Designing a minibinder for UDP-glucose 4-epimerase

The target was a Burkholderiaceae UDP-glucose 4-epimerase, an enzyme that interconverts UDP-glucose and UDP-galactose. The site was built largely from loops and mixed exposed backbone with hydrophobic and charged side chains.

Target sequence: MADQIREGIAANTRSALLLGGNGFLGRHLARALTQRGVSVRIYDRGSHDDAEAGYAYFRGDFAAGERLAEALEGVDIVYHLISTTLPSTPHTHALFDVESNVCGTLRLLDQMRAAGVNRIVFTSSGGTVYGNPRTVPVPEDHQLQPLCSYGVTKVAIEGYLRLHASLGGLNAAVLRVANPYGPGKARIGVQGFIPTLFAKIAAEAPVEIWGNGSVVRDYLYVEDAVDAMLEAASWTGFRLYNVGSGVGHSLLDVVRTVERVTERAANIIYEPGRSFDVQEIYLDIGRITSETAWRPRVSLDAGCRRFWAAMK

Starting binder, 71 residues: MTKEELEEQLYELQFIFESSGDSDYSEEEIMEALKEAVEEIKKSGNKEIIKELKSQAKQYGKTELLELLES

Modelled complex:
């Protein structure tokens, strides 16, 4: 069944444009698409010093729309993975975030229409768009109350994608992705708890936990996230799904899992301080698993075992 | 920067630190933004927020941010 879904995507899609394709998710997606015979184009602002062979690269500023029309020529699908800016100052952060992400996406949609490209998959954030959820697991119809500029721009983009799809002529998939993890190169300053924990244990260094380690998140193995993006290429109309493991794990649950996987004890140092504003969030995946063939296949234990094996 | 603005920025950084999300920005652009943000945080004089941010940077492996905070 899974192989037939992947074969179906190869038959339907010949050329893909990955916005932000040189990042963590983008690299995994690009490899998976290439393995299925899809021609991959990478659009990214960054240096090509660590670029992988086998892709056409378009270096450009997404906010300015640089070379975007050129990058869209002959493309069957757009994967919109550009998702994050780091704050520089309070007064400029939100403005840059809106200009780069929201206005950039509106310009993208205009350019897609002009190029005859009618299919987009957007990575939104299951960890931020809901704010502090009232229930877990969090269903897609939960109120949207983002608590930061990053989440606000994701919600705004979701709204414009829904609007454009409802007006006809656009197939738009919105994936509210949990916390993806897995082996691979991450950009500086964008590492999660799991990679850090493995590095600390391998180095026999202390593992520092702010608070008591009871914070609960949804950790999704990167291959499962990519599989959802691949399946989304065949969807029609507007589709919006949580994409997660559907299981919550505390930081301490993660530590215990990694200890079991590595057969090494973590030297935990607790740092007292404020609790997180969002104590617990993990996603209800009932919609995607009932409406599509997608399901998460890699448990935290299995994903951590794969991560550890890749480090050796 | 006000206390409320610093707490909002800390909250946003917590989400970024927890995620493995992709960014359109180069490593150099990210480092410049971090340096600018850290300079504003340090100017606030709020030692508790600086301590909390150091602890989070350690937890999520944000080595370059930690170096800026400690410099």
């Amino acid at each position: 069944m899974a192989d037939q879904i992947r074969e179906g995507i190869a038959a339907n899609t010949r050329s893909a444009l990955l916005l932000g394709g040189n990042g963590f998710l983008g690299r995994h997606l690009a490899r998976a698409l290439t393995q299925r015979g899809v021609s991959v184009r990478i659009y990214d602002r960054g240096s090509h010093d660590d670029a992988e062979a086998g892709y056409a690269y378009f270096r450009g500023d997404f906010a300015a729309g640089e070379r975007l029309a050129e990058a869209l020529e002959g493309v069957d699908i757009v994967y919109h993975l550009i998702s994050t800016t780091l704050p520089s100052t309070p007064h400029t952060h939100a403005l840059f975030d809106v200009e780069s992400n929201v206005c950039g996406t509106l310009r993208l949609l205009d350019q897609m229409r002009a190029a005859g490209v009618n299919r987009i998959v957007f990575t939104s954030s299951g960890g931020t768009v809901y704010g502090n959820p009232r229930t877990v697991p969090v269903p897609e119809d939960h109120q949207l109350q983002p608590l930061c500029s990053y989440g606000v721009t994701k919600v705004a983009i979701e709204g414009y994608l829904r609007l454009h799809a409802s007006l006809g002529g656009l197939n738009a998939a919105v994936l509210r992705v949990a916390n993806p993890y897995g082996p691979g190169k991450a950009r500086i300053g964008v590492q999660g708890f799991i990679p850090t924990l493995f590095a600390k244990i391998a180095a026999e260094a202390p593992v520092e936990i702010w608070g008591n380690g009871s914070v609960v998140r949804d950790y999704l193995y990167v291959e499962d996230a990519v599989d959802a993006m691949l399946e989304a290429a065949s969807w029609t109309g507007f589709r919006l799904y949580n994409v997660g493991s559907g299981v919550g794990h505390s930081l301490l649950d993660v530590v215990r899992t990694v200890e079991r996987v590595t057969e090494r004890a973590a030297n935990i140092i607790y740092e007292p301080g404020r609790s997180f504003d969002v104590q617990e969030i993990y996603l209800d995946i009932g919609r995607i698993t009932s409406e599509t063939a997608w399901r998460p296949r890699v448990s935290l234990d299995a994903g951590c075992r794969r991560f550890w094996a890749a480090m050796k | 920067m006000t206390k409320e603005e610093l707490e909002e920025q800390l909250y946003e950084l917590q989400f970024i630190f927890e995620s493995s999300g992709d960014s359109d920005y180069s490593e150099e652009e990210i480092m410049e933004a971090l340096k600018e943000a850290v300079e504003e945080i340090k100017k606030s004089g709020n030692k508790e927020i600086i301590k909390e941010l150091k602890s989070q940077a350690k937890q999520y492996g944000k080595t370059e941010l930690l170096e800026l905070l400690e410099s």

All structures and effects on binding were computed, so they are plausible estimates rather than measurements. Each design changed binder residues in the best sequence so far, called the incumbent.

1. E40W/K58F replaced Glu40, which touched target Thr89, and Lys58, which touched target Glu208. Versus the incumbent, this variant was predicted to be about as good a binder, and was not kept. Trp40 met target Pro90 and Phe58 stayed against Glu208, while binder Gly61 lost its backbone hydrogen bond to target Thr196. Aromatic bulk apparently offered little.

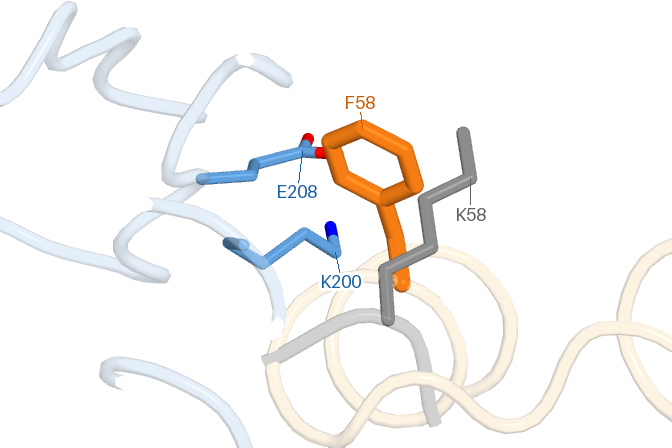
K58F, with the old side chain gray, the new one orange, and target Lys200 and Glu208 blue. These views use one predicted model apiece and draw its polar contacts as dashes; some don't hold up in repeat predictions, and the text doesn't count them.

2. E7Q/A37D changed Glu7, which grazed target Arg274, and Ala37, which grazed target Pro87 and Ser88. The modelled sequence bound with essentially unchanged tightness and was set aside. Asp37 hydrogen-bonded to the target backbone at Ser88 and Thr89, perhaps only repaying the cost of shedding water.

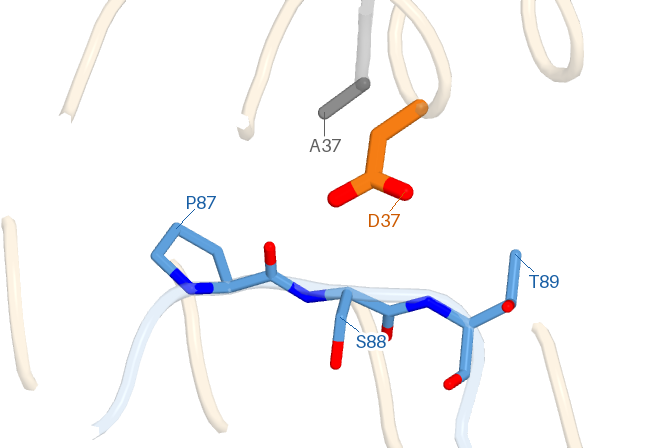
A37D beside target Pro87, Ser88 and Thr89.

3. Q14F/G61A altered Gln14, in light contact with target Trp210, Phe276 and Asp277, and Gly61, hydrogen-bonded to target Thr196. The prediction against the incumbent was far weaker binding. No reliable placement emerged. The binder's loop may have needed glycine's flexibility, though Phe14 could equally have been responsible.

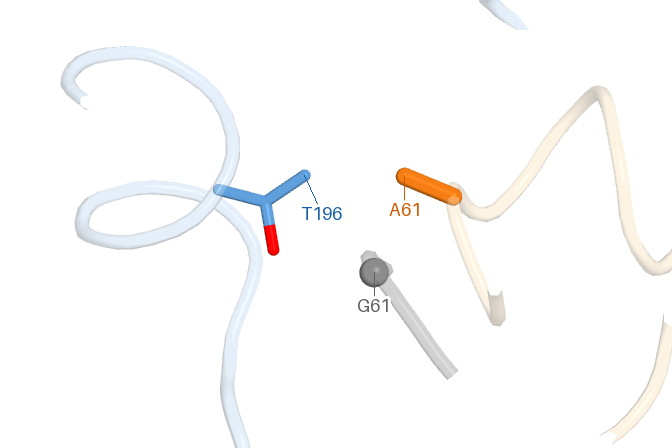
G61A overlaid on the incumbent's pose, near target Thr196.

4. F15L/K62L replaced Phe15, resting on target Thr128 and Val278, and Lys62, skimming the target's Gly189 to Gly192 loop. Predicted affinity was roughly unchanged, and the incumbent stayed. Leu15 still reached Thr128 and Leu62 met Gly189, suggesting that position 15 did not require a ring.

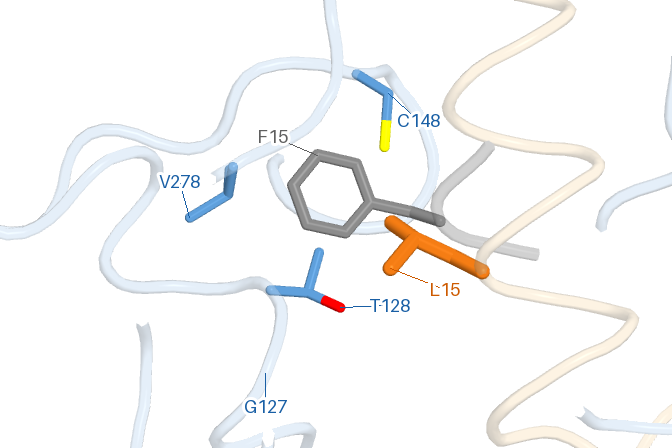
F15L among target Thr128, Cys148 and Val278.

5. A37S/G61Q revisited Ala37, near target Pro87 and Ser88, and Gly61, bonded to target Thr196. This variant was expected to be a weaker binder than the incumbent. Its position on the target was uncertain. Since position 37 had tolerated aspartate, losing glycine seemed the likelier cause.

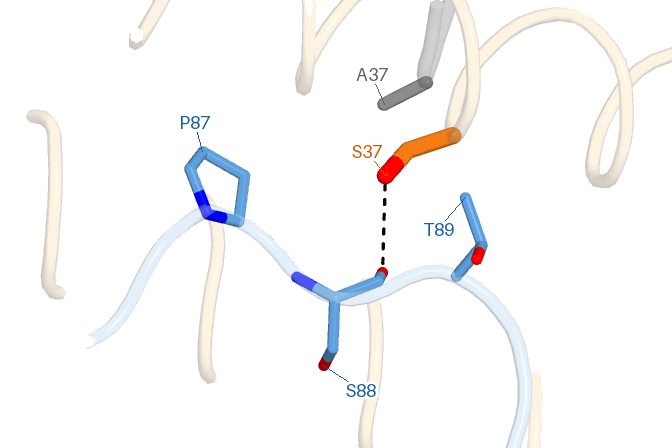
A37S beside target Pro87, Ser88 and Thr89.

6. S20F/Q59N changed Ser20, which touched target Phe24 and bonded to the target's Pro180 backbone, and Gln59, which did likewise with target Phe193 and Trp210. The sequence was predicted to bind more loosely. Its contacts could not be assigned, so crowding at position 20 and shortened reach at 59 both remained possible.

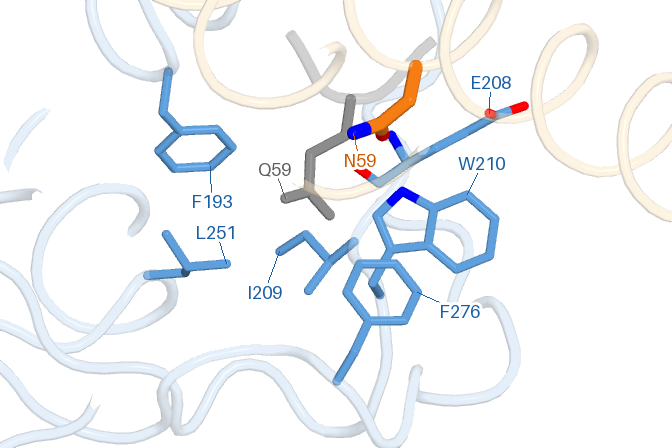
Q59N near target Phe193, Glu208, Ile209 and Trp210.

7. E7V/I30L replaced Glu7, at the edge of target Arg274, and Ile30, seated on target Leu86. Against the incumbent, computed binding was much weaker. No dependable complex formed. Position 7 had accepted glutamine, so altered branching at 30 was a suspect, although valine could not be cleared.

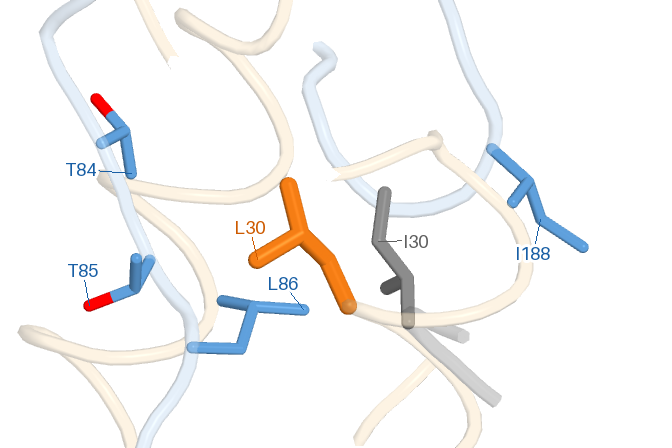
I30L overlaid on the incumbent's pose, near target Leu86 and Ile188.

8. A37R/Y60P changed Ala37, beside target Pro87 and Ser88, and Tyr60, which lay against target Gly192 and Phe193 and bonded through its backbone to target Thr196. Predicted affinity was sharply reduced, with no trustworthy binding geometry. Proline could have distorted the binder's third helix, or arginine could have crowded the interface.

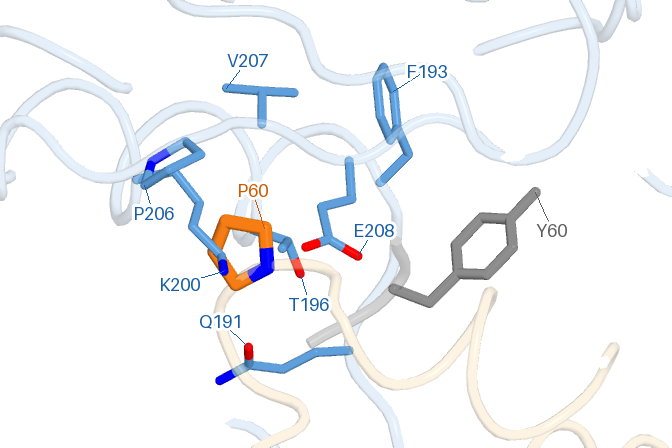
Y60P overlaid on the incumbent's pose, near target Phe193 and Thr196.

9. E7D/S23V altered Glu7 and Ser23, which brushed target Arg274 and Arg187, respectively. The variant was predicted to roughly equal the incumbent and was not adopted. Binder Tyr25 gained a hydrogen bond to the target's Thr84 backbone, but both new side chains made only marginal contact, perhaps explaining the tie.

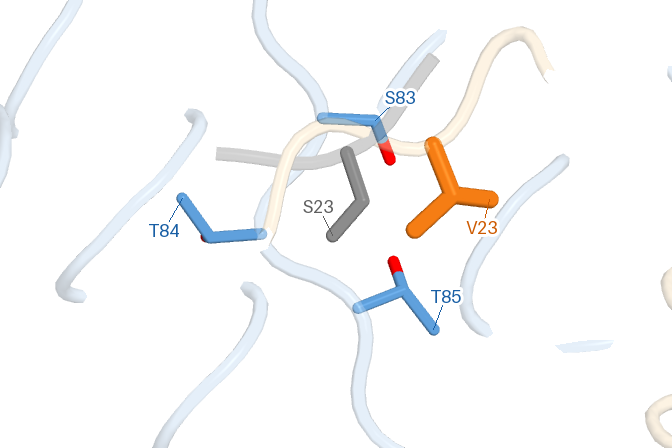
S23V beside target Ser83, Thr84 and Thr85.

10. S19I/G21L replaced Ser19, lightly touching target Val190 to Gly192, and Gly21, also near Val190. The sequence was computed to bind far more loosely. It found no convincing placement, possibly because this binder loop lacked room for large side chains.

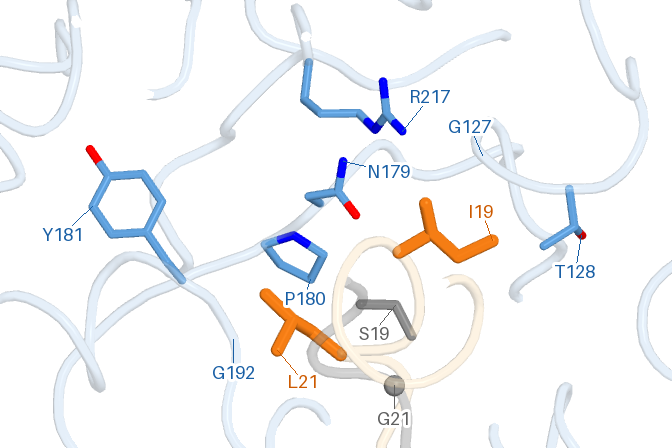
S19I/G21L near target Thr128, Asn179, Pro180, Gly192 and Arg217.

11. D22L/D24E changed Asp22, hydrogen-bonded to the target backbone from Phe24 to Gly26, and Asp24, which touched target Arg45 and Ile82 near the like charges of target Asp44 and Asp61. The prediction was near equivalence, so the incumbent stood. Leu22 paired backbone to backbone with target Ser83, and Glu24 retained Ile82. New bonding and reduced repulsion may have offset the lost hydrogen bonds.

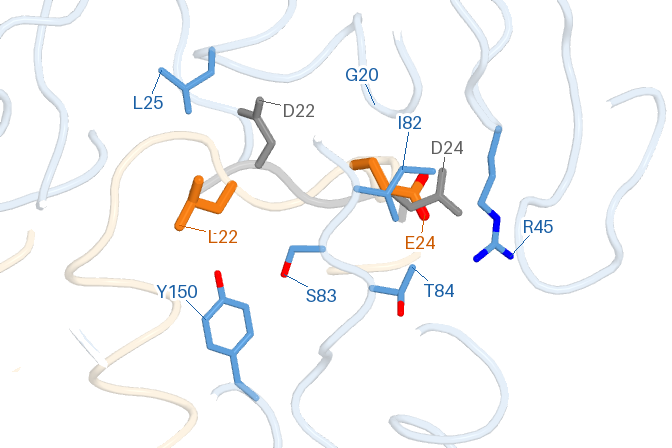
D22L/D24E near target Leu25, Arg45, Ile82 and Ser83.

12. Y11K/Y60D replaced Tyr11, lying on target Leu147, and Tyr60, on target Gly192 and Phe193. Expected affinity fell steeply. The binder could not be placed reliably. Putting charges against nonpolar patches was a plausible cause, though neither change was isolated.

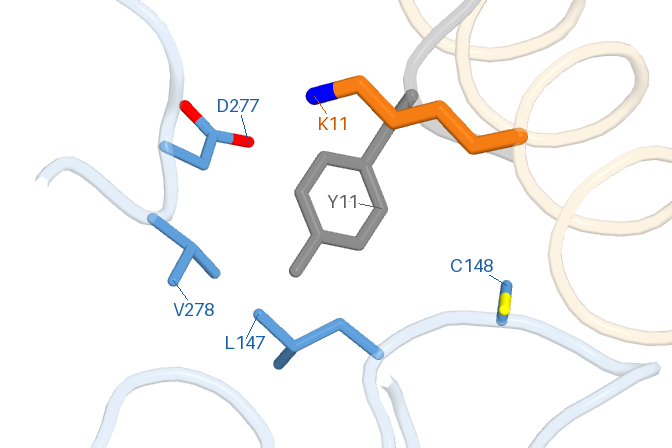
Y11K overlaid on the incumbent's pose, near target Leu147, Cys148, Asp277 and Val278.

13. S23T/E52D altered Ser23, which brushed target Arg187, and Glu52, which touched target Trp210 and formed a salt bridge with target Arg274. This variant was predicted to be much the stronger binder and became the incumbent. Thr23 hydrogen-bonded to the target's Ser83 backbone and met target Ile188, while Asp52 kept both partners. Threonine's hydroxyl, absent from valine, may have helped, as may aspartate's lower flexibility, but their effects were not separated.

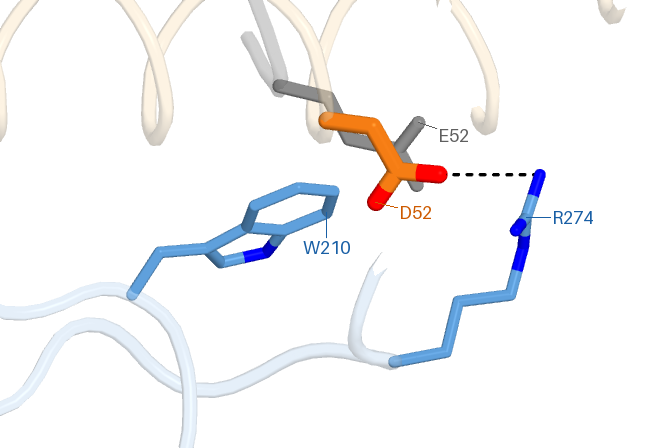
E52D beside target Trp210 and Arg274.

14. L10M/Q59S changed Leu10, which grazed target Arg274, and Gln59, which lay along target Phe193, Glu208 and Ile209 and bonded to the target's Trp210 backbone. The modelled sequence bound more loosely and was dropped. Met10 settled against Arg274, and Ser59 bonded to the Glu208 and Trp210 backbones but no longer covered Phe193 or Ile209. As with asparagine earlier, shortening residue 59 may have been the cost.

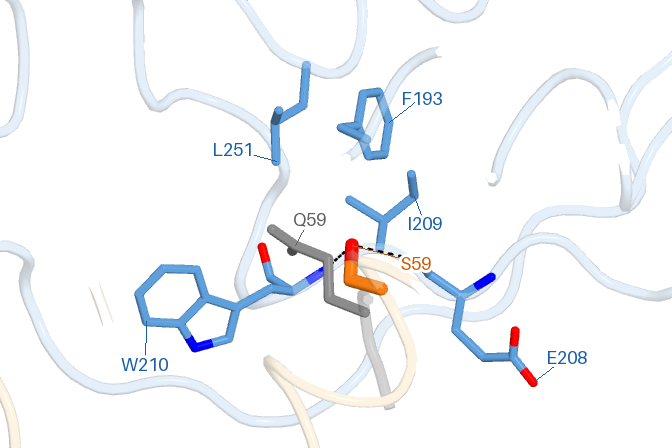
Q59S near target Phe193, Glu208, Ile209 and Trp210.

15. F15I/Y25H replaced Phe15, now against target Thr128 and Tyr150, and Tyr25, which touched target Arg45, Thr84, Leu86 and Phe96 and bonded to the Thr84 backbone. Against the incumbent, predicted binding was far stronger, and both changes were kept. Ile15 held the same partners. His25 left Phe96 but added a hydrogen bond to Arg45 and, through its backbone, another to target Arg187. A smaller polar ring may have suited these loops, though Ile15 could also have contributed.

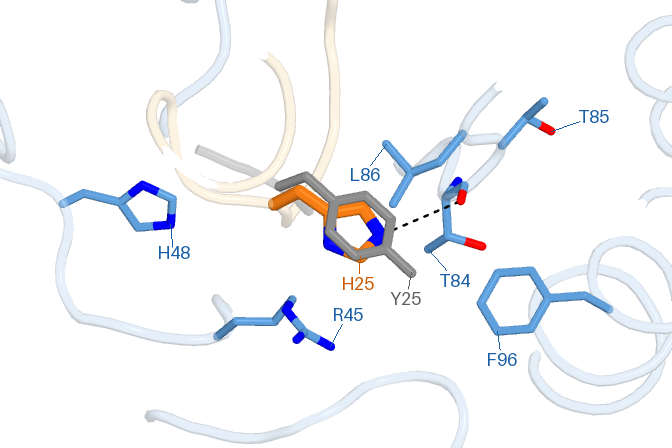
Y25H among target Arg45, Thr84, Leu86 and Phe96.

The best design carried F15I/S23T/Y25H/E52D. It was predicted to bind far better than the start, with a confidently modelled interface.

Final sequence: MTKEELEEQLYELQIIFESSGDTDHSEEEIMEALKEAVEEIKKSGNKEIIKDLKSQAKQYGKTELLELLES

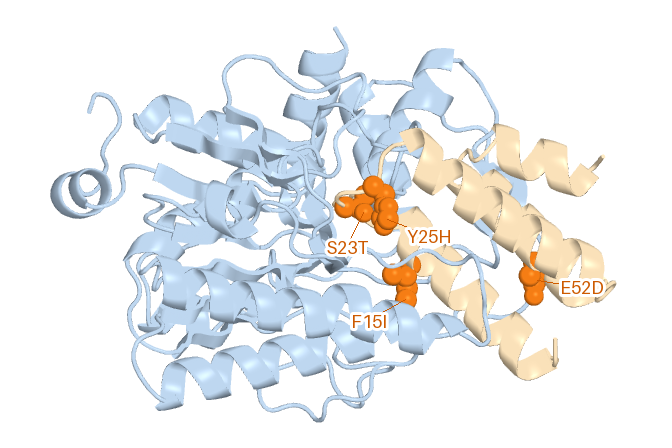
The final complex, with the target pale blue, the binder pale orange and the changed side chains as orange spheres.

Overall, the predictions favored a binder with a hydrophobic residue at 15 against target Thr128 and Tyr150, compact hydrogen-bonding residues at 23 and 25 beside target Ser83, Thr84 and Arg45, and a short acid at 52 facing target Arg274. They also favored retaining binder Tyr11, Ile30 and Tyr60 for nonpolar packing, and Gln59 for its long polar reach. Binder Glu18 and Glu29 formed salt bridges with target Arg217 and Arg45, respectively, but were never varied.

The predictions disfavored bulk at binder positions 19 to 21, shortening residue 59, proline or aspartate at 60, and replacing Gly61. Because every design changed two residues, each single-position preference remained an inference.